The target is a beta-hydroxyacyl-(acyl-carrier-protein) dehydratase, FabA/FabZ, from Crocinitomicaceae: MILKDTFYTINSLKLEEQALEANITIDANHSIFEGHFPGNPVTPGVVQLELIKELLSTQFGEKIQLKTLSNSKFLAVLNPVNTPEVHVKMTVVTQEDDSLKVSGQMITGEVVCLKFSGIYTKG

The starting design is a 65-residue minibinder: QEPRRRVVFSALFVVDGVPTVLTTTAPLTRSEARRRSRRRLEEARRRADSPDAELFLFAFFEDDD

Predicted structure:
């Protein structure tokens, strides 16, 4: 994992049946924001997707890879300066081939910043 | 025929243990974006095998909103 415990920390992570919910805190002073963008932090979309993958890997205790991004909509800018806490809500379904069908959203403050769906593989 | 839209190409690399993001944008049709995305993914995978960088994720985004 390349972001966990440097770019963000996990405050809570809980799976109940198919509902995976996480609360995380993003480090607004992380070097990623120096170039993206000076004076105006914007969490890159690929970083948001990588942290979702890392949450799945943390929950299931194994390396998880994004196989297919079926849909993604970046609905609002995730700027952690004033709202560093992010809520992630996912539905995770284990398919017959042991892959994970995942859909969910990321919420900062009360604003949904990402809605996504995809297929993830273990290993 | 197809409208051109702003498309964002983005890659997350690790360079000397530091996560780094490269982002570019281009006005492309949906078909052009899909072709460029495949080409960029292949290039990014080749660069990830270099001693200077390790690729973690490459993605492109269409700006719908």
């Amino acid at each position: 994992m390349i972001l966990k415990d440097t770019f963000y920390t996990i405050n809570s992570l809980k799976l109940e049946e198919q509902a995976l919910e996480a609360n995380i805190t993003i480090d607004a002073n992380h070097s990623i924001f120096e170039g993206h963008f000076p004076g105006n932090p914007v969490t890159p979309g690929v970083v948001q997707l990588e942290l979702i993958k890392e949450l799945l890997s943390t929950q299931f205790g194994e390396k998880i890879q994004l196989k297919t991004l079926s849909n993604s909509k970046f609905l609002a800018v995730l700027n952690p300066v004033n709202t560093p806490e992010v809520h992630v809500k996912m539905t995770v379904v284990t398919q017959e081939d042991d892959s994970l069908k995942v859909s969910g959203q990321m919420i900062t403050g009360e604003v949904v910043c990402l809605k996504f769906s995809g297929i993830y593989t273990k290993g | 025929q197809e409208p051109r839209r702003r498309v964002v190409f983005s890659a997350l690399f690790v360079v000397d243990g530091v996560p780094t993001v490269l982002t570019t944008t281009a006005p492309l049709t949906r078909s052009e974006a899909r072709r460029r995305s495949r080409r960029r993914l292949e290039e990014a995978r080749r660069r990830a095998d270099s001693p200077d960088a390790e690729l973690f994720l490459f993605a492109f985004f269409e700006d719908d909103d």

The binder meets a largely nonpolar site with three strands. On the first, its S10, L12 and V14 together cover target I2, V46 and E50. On the second, its P19 and V21 cover target L3, H30, I32 and P44. On the third, its F56, L57 and F61 cover target I2, G45, V46, L49 and F74.

All structures and outcomes here are computed, not measured. Swaps are always in the binder, and each design is made from and compared with the parent, the best design so far.

Binder F60, on the third strand, has no lasting contact with the target. Should we expect F60W to leave binding intact, or change it?

Result: Predicted binding changes for the worse, and no reliable bound structure emerges. The contacts do not explain why.

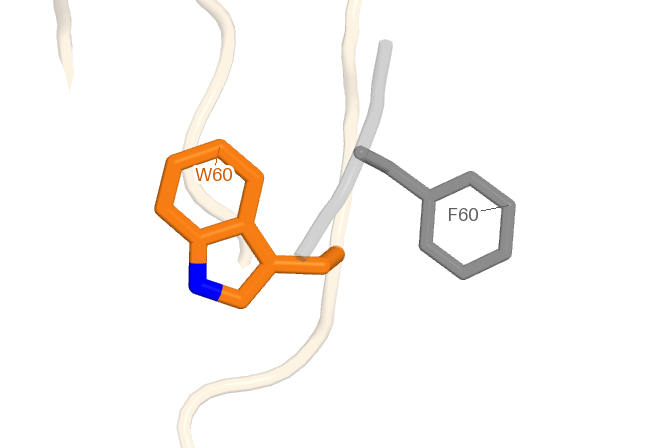
F60W is shown with the old side chain gray and the new one orange, with no target residue (blue in close-ups) near enough to draw. These views use one predicted model apiece and draw its polar contacts as dashes; the text follows the consensus of the predictions, so the two can differ.

Binder S31, in the first helix, also lacks a steady target partner. After S31R, does the binder attach better?

Result: No, it is predicted to attach less well. Its placement becomes uncertain, with no evident cause among the contacts.

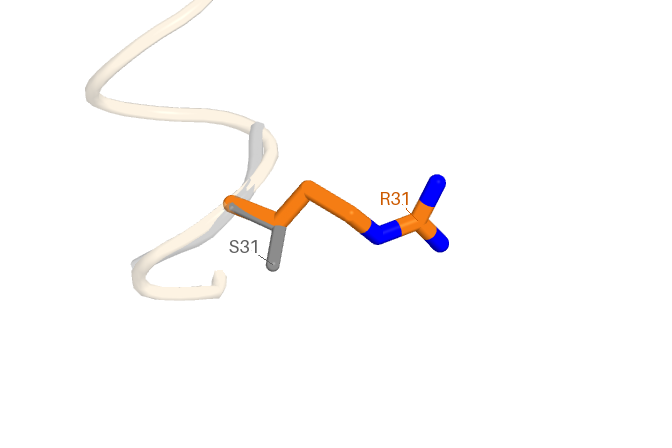
S31R is overlaid on the parent's pose, with no target residue nearby.

Binder F56 rests against target I2, while binder D64, in a loop, has no steady partner. How does F56Y/D64S affect recognition of the target?

Result: Predicted recognition improves, and this becomes the parent. Y56 keeps the contact with target I2, S64 grazes target F74, and binder T23 gains a hydrogen bond to target H36. That bond may help, but neither swap can be credited alone.

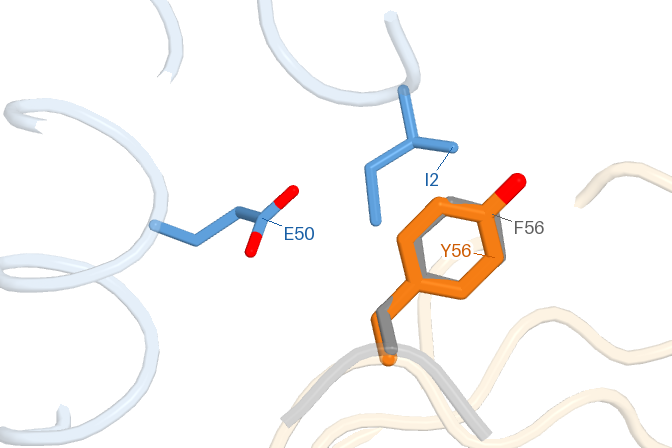
F56Y appears beside target I2 and E50.

Binder L12 lies against target I2, V46 and E50, and binder P19 against target I2, L3, H30 and I32. Does L12G/P19W weaken or strengthen the association?

Result: It greatly weakens the modelled association, leaving no dependable placement. Glycine removes a nonpolar side chain and tryptophan may crowd the proline's space, so either could be responsible.

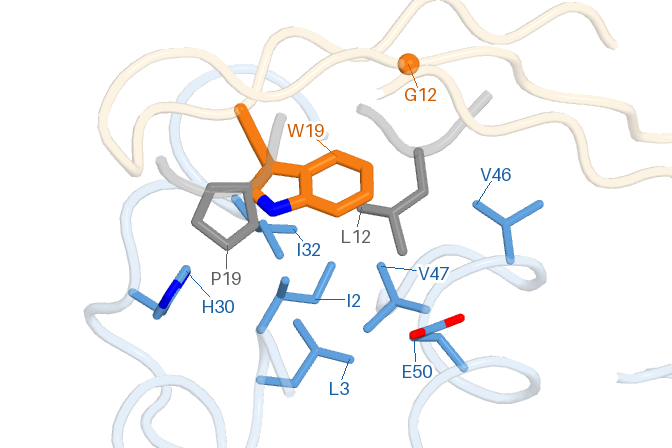
L12G/P19W is overlaid on the parent's pose, near target I2, H30, I32 and V46.

Binder S10 touches target V46, binder Y56 touches target I2, and binder T25, on the second strand, has no steady partner. Will S10E/T25S/Y56A leave binding intact, or change it?

Result: Predicted binding changes for the better, and all three swaps carry forward. E10 lies against target P44 and V46 and hydrogen-bonds to the backbone of target G45 and V46. These begin a helix, where free backbone NH groups suit a carboxylate, so E10 plausibly helps, though its effect is not isolated. S25 has no steady partner, A56 only brushes target I2 and E50, and binder P19 loses target I2.

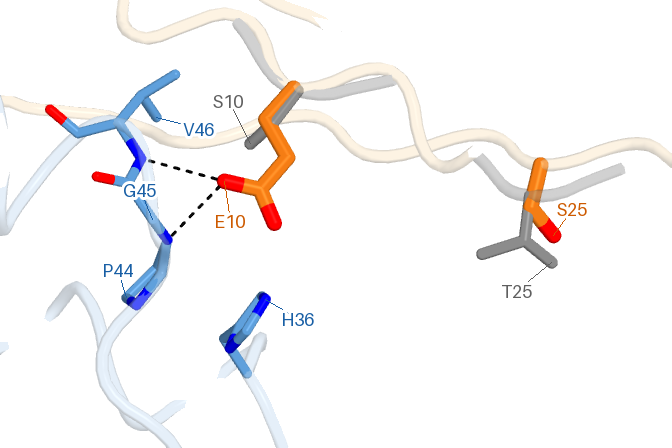
S10E and T25S appear with target H36, P44, G45 and V46.

Binder F61 covers target G45, L49 and F74. Does the binder attach better after F61E?

Result: No, it is predicted to attach far less well and cannot be placed reliably. A charge probably makes a poor substitute for an aromatic ring on this nonpolar patch.

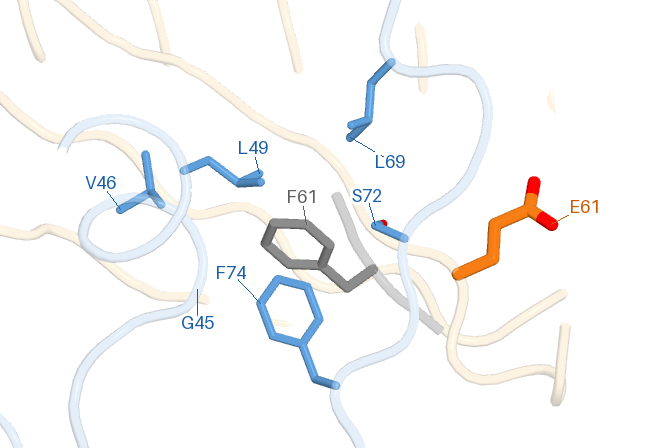
F61E appears with target G45, V46, L49 and F74.

Binder A59, on the third strand, just grazes target V46. What does A59P do to recognition?

Result: Predicted recognition suffers badly, with no clear bound arrangement. Proline lacks a backbone NH and restricts the chain, so it probably disrupts the strand.

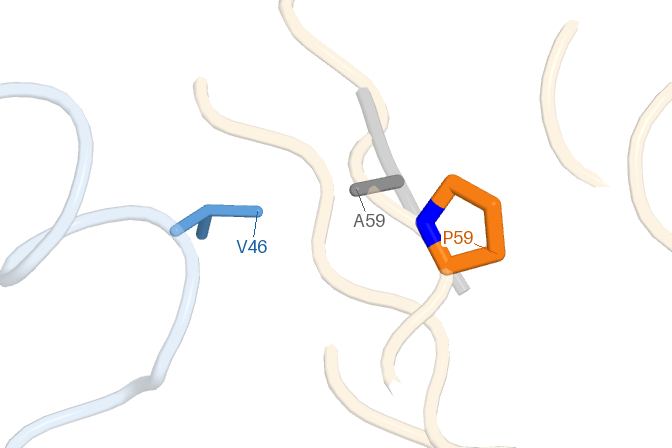
A59P is overlaid on the parent's pose beside target V46.

Binder L57 sits against target V46 and L49. Does L57F weaken or strengthen the association?

Result: It weakens the predicted association. F57 only skims target V46, binder F61 loses target G45 and F74, and contacts around target I2, L3 and I32 reshuffle. The rigid ring seems to fit less well than leucine.

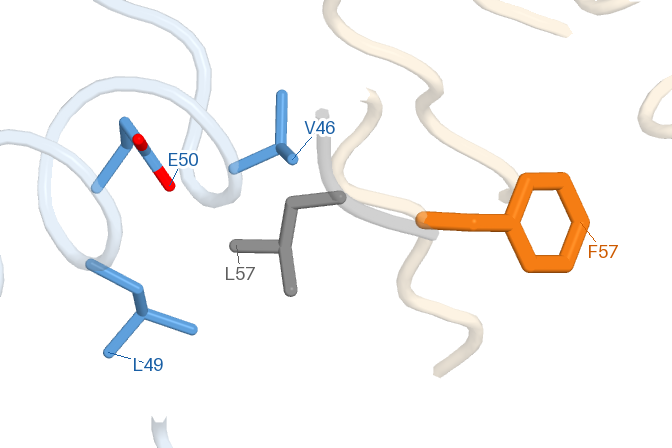
L57F appears with target V46, L49 and E50.

Binder L12, V21 and L57 all meet target V46, and between them also reach target I2, P44, L49 and E50. Should we expect L12M/V21L/L57M to preserve binding, or change it?

Result: Predicted binding becomes much worse, and the placement is uncertain. All three remain nonpolar, which suggests that shape matters too, though no single swap can be blamed.

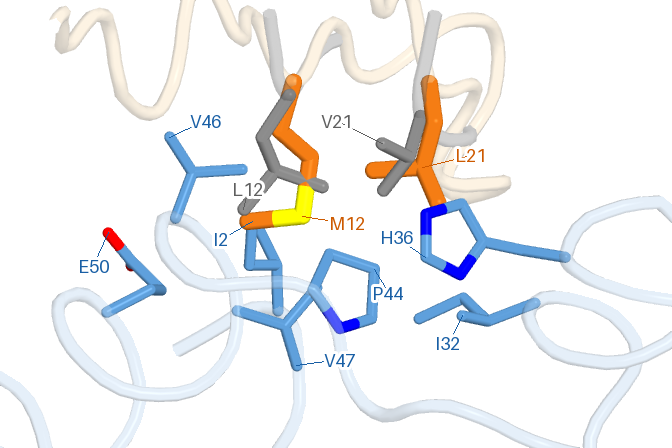
L12M and V21L appear with target I2, P44, V46 and E50.

Binder P19 meets target L3, H30 and I32, while binder L57 meets target V46 and L49. After P19V/L57R, does the binder attach better?

Result: No, predicted attachment is far poorer, with no convincing complex. Arginine's charge may be unwelcome on that nonpolar surface, and losing the proline ring may also contribute.

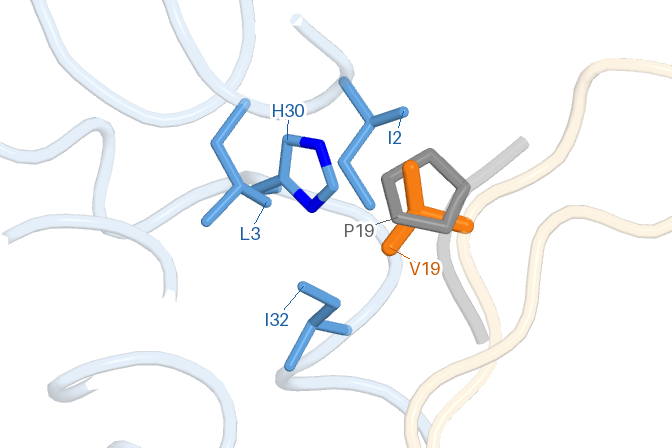
P19V appears with target I2, L3, H30 and I32.

Binder L12 and L57 share target V46, and binder A56 lightly touches target I2 and E50. How does L12F/A56H/L57M affect recognition?

Result: Modelled recognition suffers greatly, and the binder finds no definite position. Added bulk near target I2 is a possible cause, but this design cannot separate the swaps.

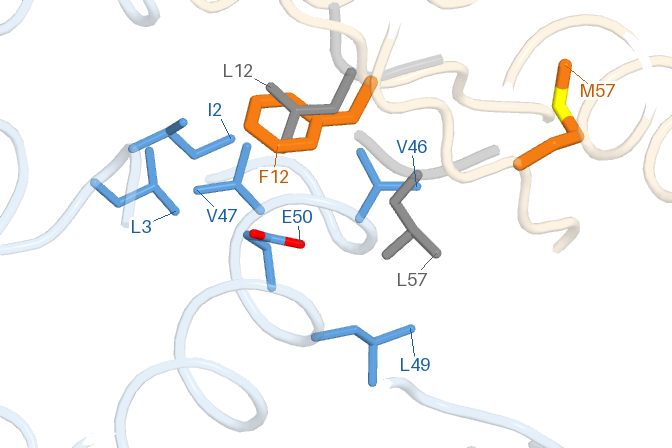
L12F and L57M appear with target I2, V46, L49 and E50.

Consider binder F61 again, resting on target G45, L49 and F74. Does F61W weaken or strengthen the association?

Result: It sharply weakens the predicted association. The binder shifts, W61 has no steady contact, and binder L57 leaves target V46 and L49. A new salt bridge from binder E54 to target K53 also puts E54 near the like charge of target E50. Since glutamate also fares badly at position 61, the patch seems to need both nonpolar character and a suitable size.

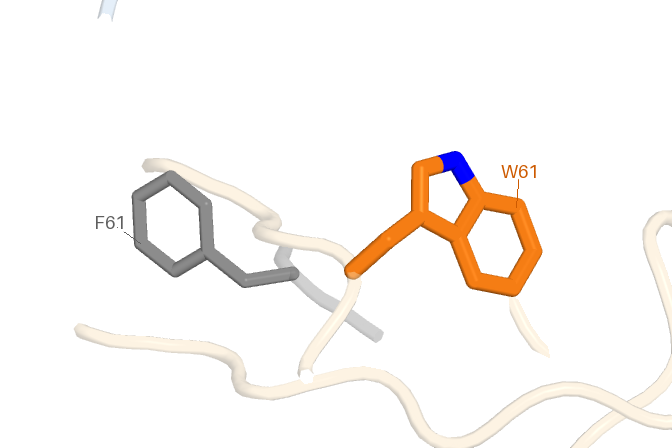
F61W is shown with the parent overlaid on the new pose and no target residue nearby.

Binder L12 contacts target I2, V46 and E50. Will L12F on its own leave binding intact, or change it?

Result: Predicted binding changes greatly for the worse, with no trustworthy placement. The ring probably does not fit leucine's space, which could also account for the L12F/A56H/L57M outcome.

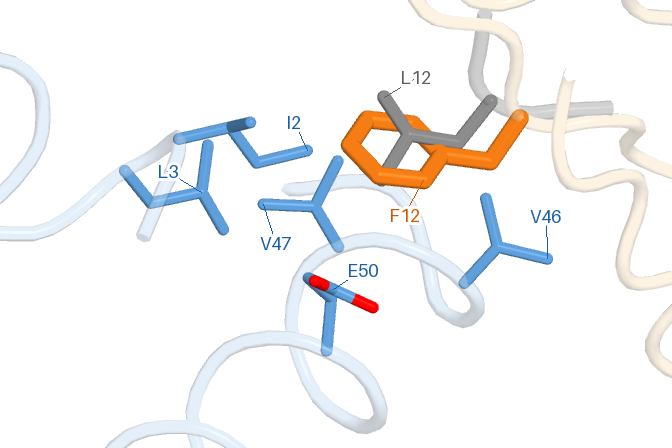
L12F appears with target I2, L3, V46, V47 and E50.

Binder A56 only just reaches target I2 and E50. Does the binder attach better after A56R?

Result: No, it is predicted to attach far less well. R56 forms a salt bridge with target E50 and a hydrogen bond to target Q65, but approaches the positive target K53. The binder shifts, its L57 losing target V46 and L49 and its P19 losing target I32. Although binder F58 and V21 pick up target V46 and I32, the new contacts apparently cannot repay the lost packing.

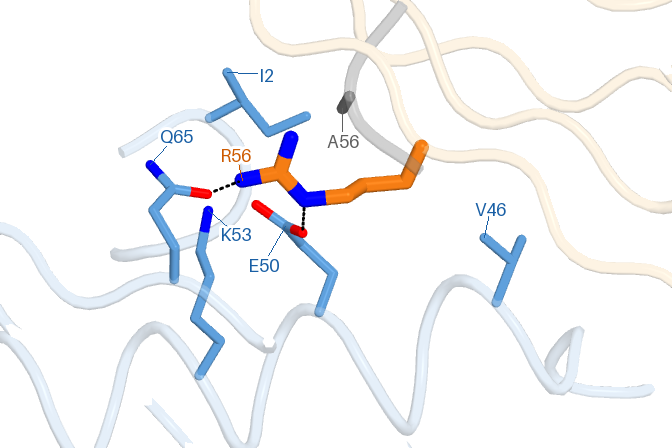
A56R appears with target I2, E50, K53 and Q65.

Binder E10 bonds to the backbone of target G45 and V46, while binder L12 and, faintly, A56 touch target I2 and E50. What does E10V/L12F/A56G do to recognition?

Result: Predicted recognition suffers severely, and the complex is poorly defined. L12F could suffice as the cause, though valine also cannot make glutamate's hydrogen bonds.

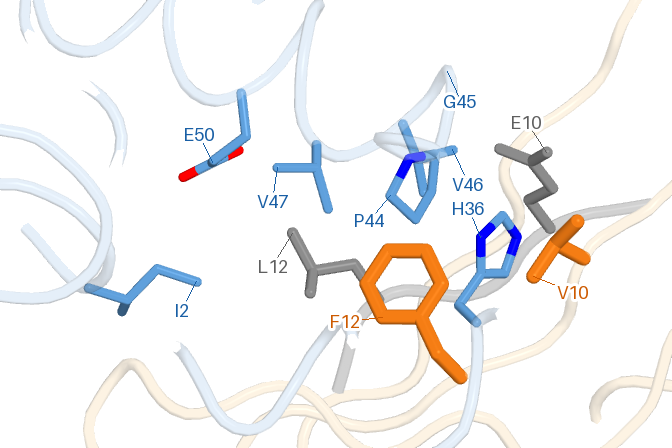
E10V and L12F are overlaid on the parent's pose, near target I2, G45, V46 and E50.

Binder E10 engages target P44, G45 and V46, and binder L57 leans on target V46 and L49. Does E10F/L57V weaken or strengthen the association?

Result: It greatly weakens the computed association, leaving the placement in doubt. Phenylalanine gives up the hydrogen bonds and valine has a shorter reach, so both may contribute.

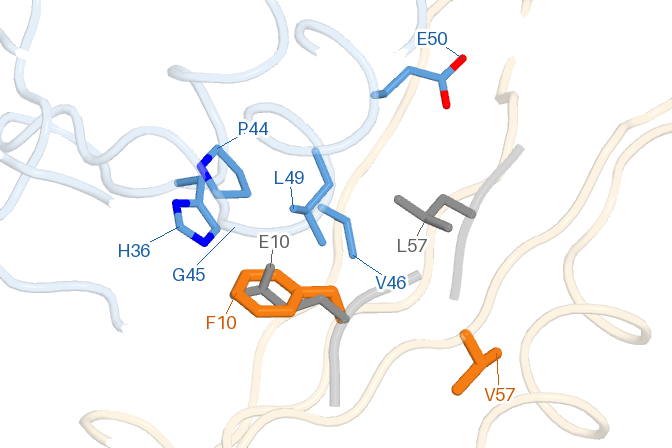
E10F/L57V is overlaid on the parent's pose, near target P44, G45, V46 and L49.

Binder E10 and V21 both meet target P44 and V46, and binder V14 meets target I2. Should we expect E10V/V14L/V21K to leave binding intact, or change it?

Result: Predicted binding is far worse, with no reliable bound structure. Losing the carboxylate and placing lysine on a nonpolar surface are both plausible causes, and V14L cannot be judged separately.

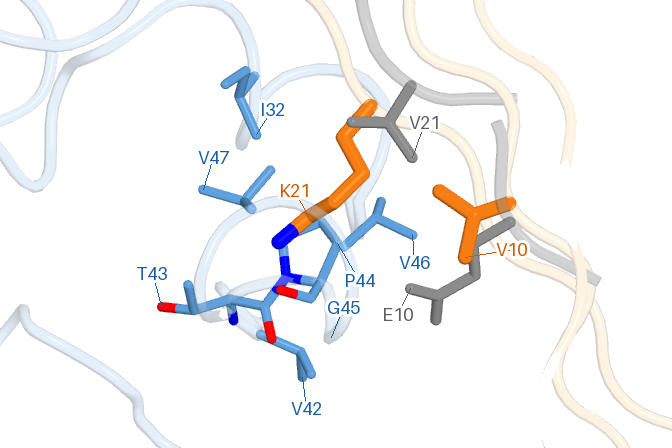
E10V and V21K are overlaid on the parent's pose, near target I32, P44, G45 and V46.

Binder F60 still has no lasting target contact. After F60W in this parent, does the binder attach better?

Result: Yes, it is predicted to attach better, and the swap is kept. W60 has no steady partner either, so the contacts do not explain the gain. The same swap sets the starting design back, which suggests that its effect depends on the surrounding sequence.

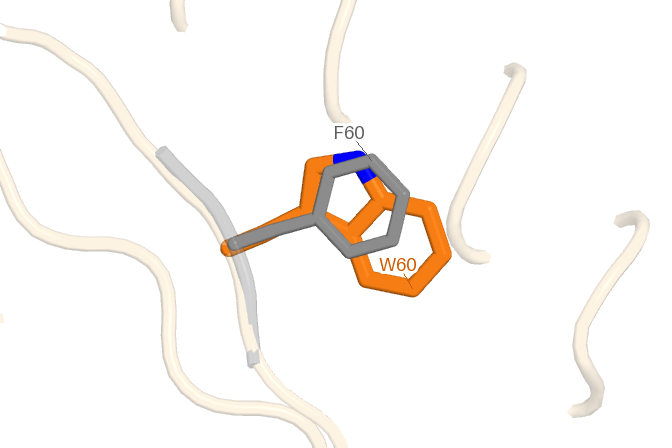
F60W is shown with no target residue near enough to draw.

The best design overall carries S10E/T25S/F56A/F60W/D64S: QEPRRRVVFEALFVVDGVPTVLTTSAPLTRSEARRRSRRRLEEARRRADSPDAELALFAWFEDSD

It is predicted to bind far better than the start, and its interface is modelled with confidence.

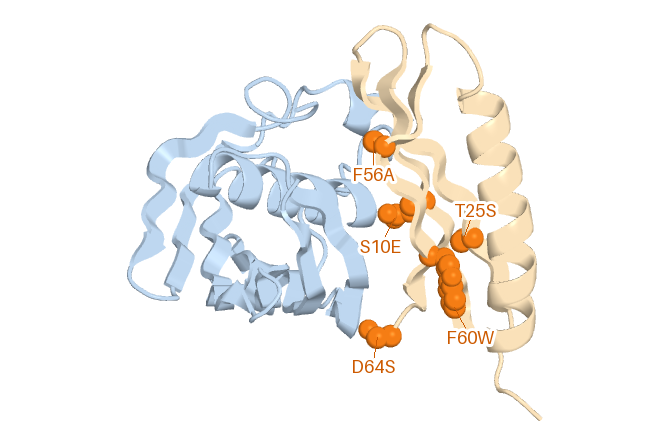
The final complex shows the target in pale blue and the binder in pale orange, with side chains that differ from the start as orange spheres.

So what does this target want from a binder? The predictions favor closely fitted nonpolar side chains: leucine at binder position 12 against target I2, V46 and E50, leucine at 57 against target V46 and L49, and phenylalanine at 61 against target G45, L49 and F74. Compact binder residues V14, P19 and V21 extend this surface over target I2, L3, H30, I32 and P44, although they are only varied in combination. The favored polar contacts are binder E10 to the backbone of target G45 and V46, and binder T23 to target H36, neither tested in isolation. Tryptophan at binder position 60 is favored only in the later sequence.

In the binder, the predictions argue against larger rings at 12, 57 or 61, charge on the patch that F61 covers, and proline at 59. They also disfavor arginine at 56, where a new salt bridge comes with the loss of established nonpolar packing.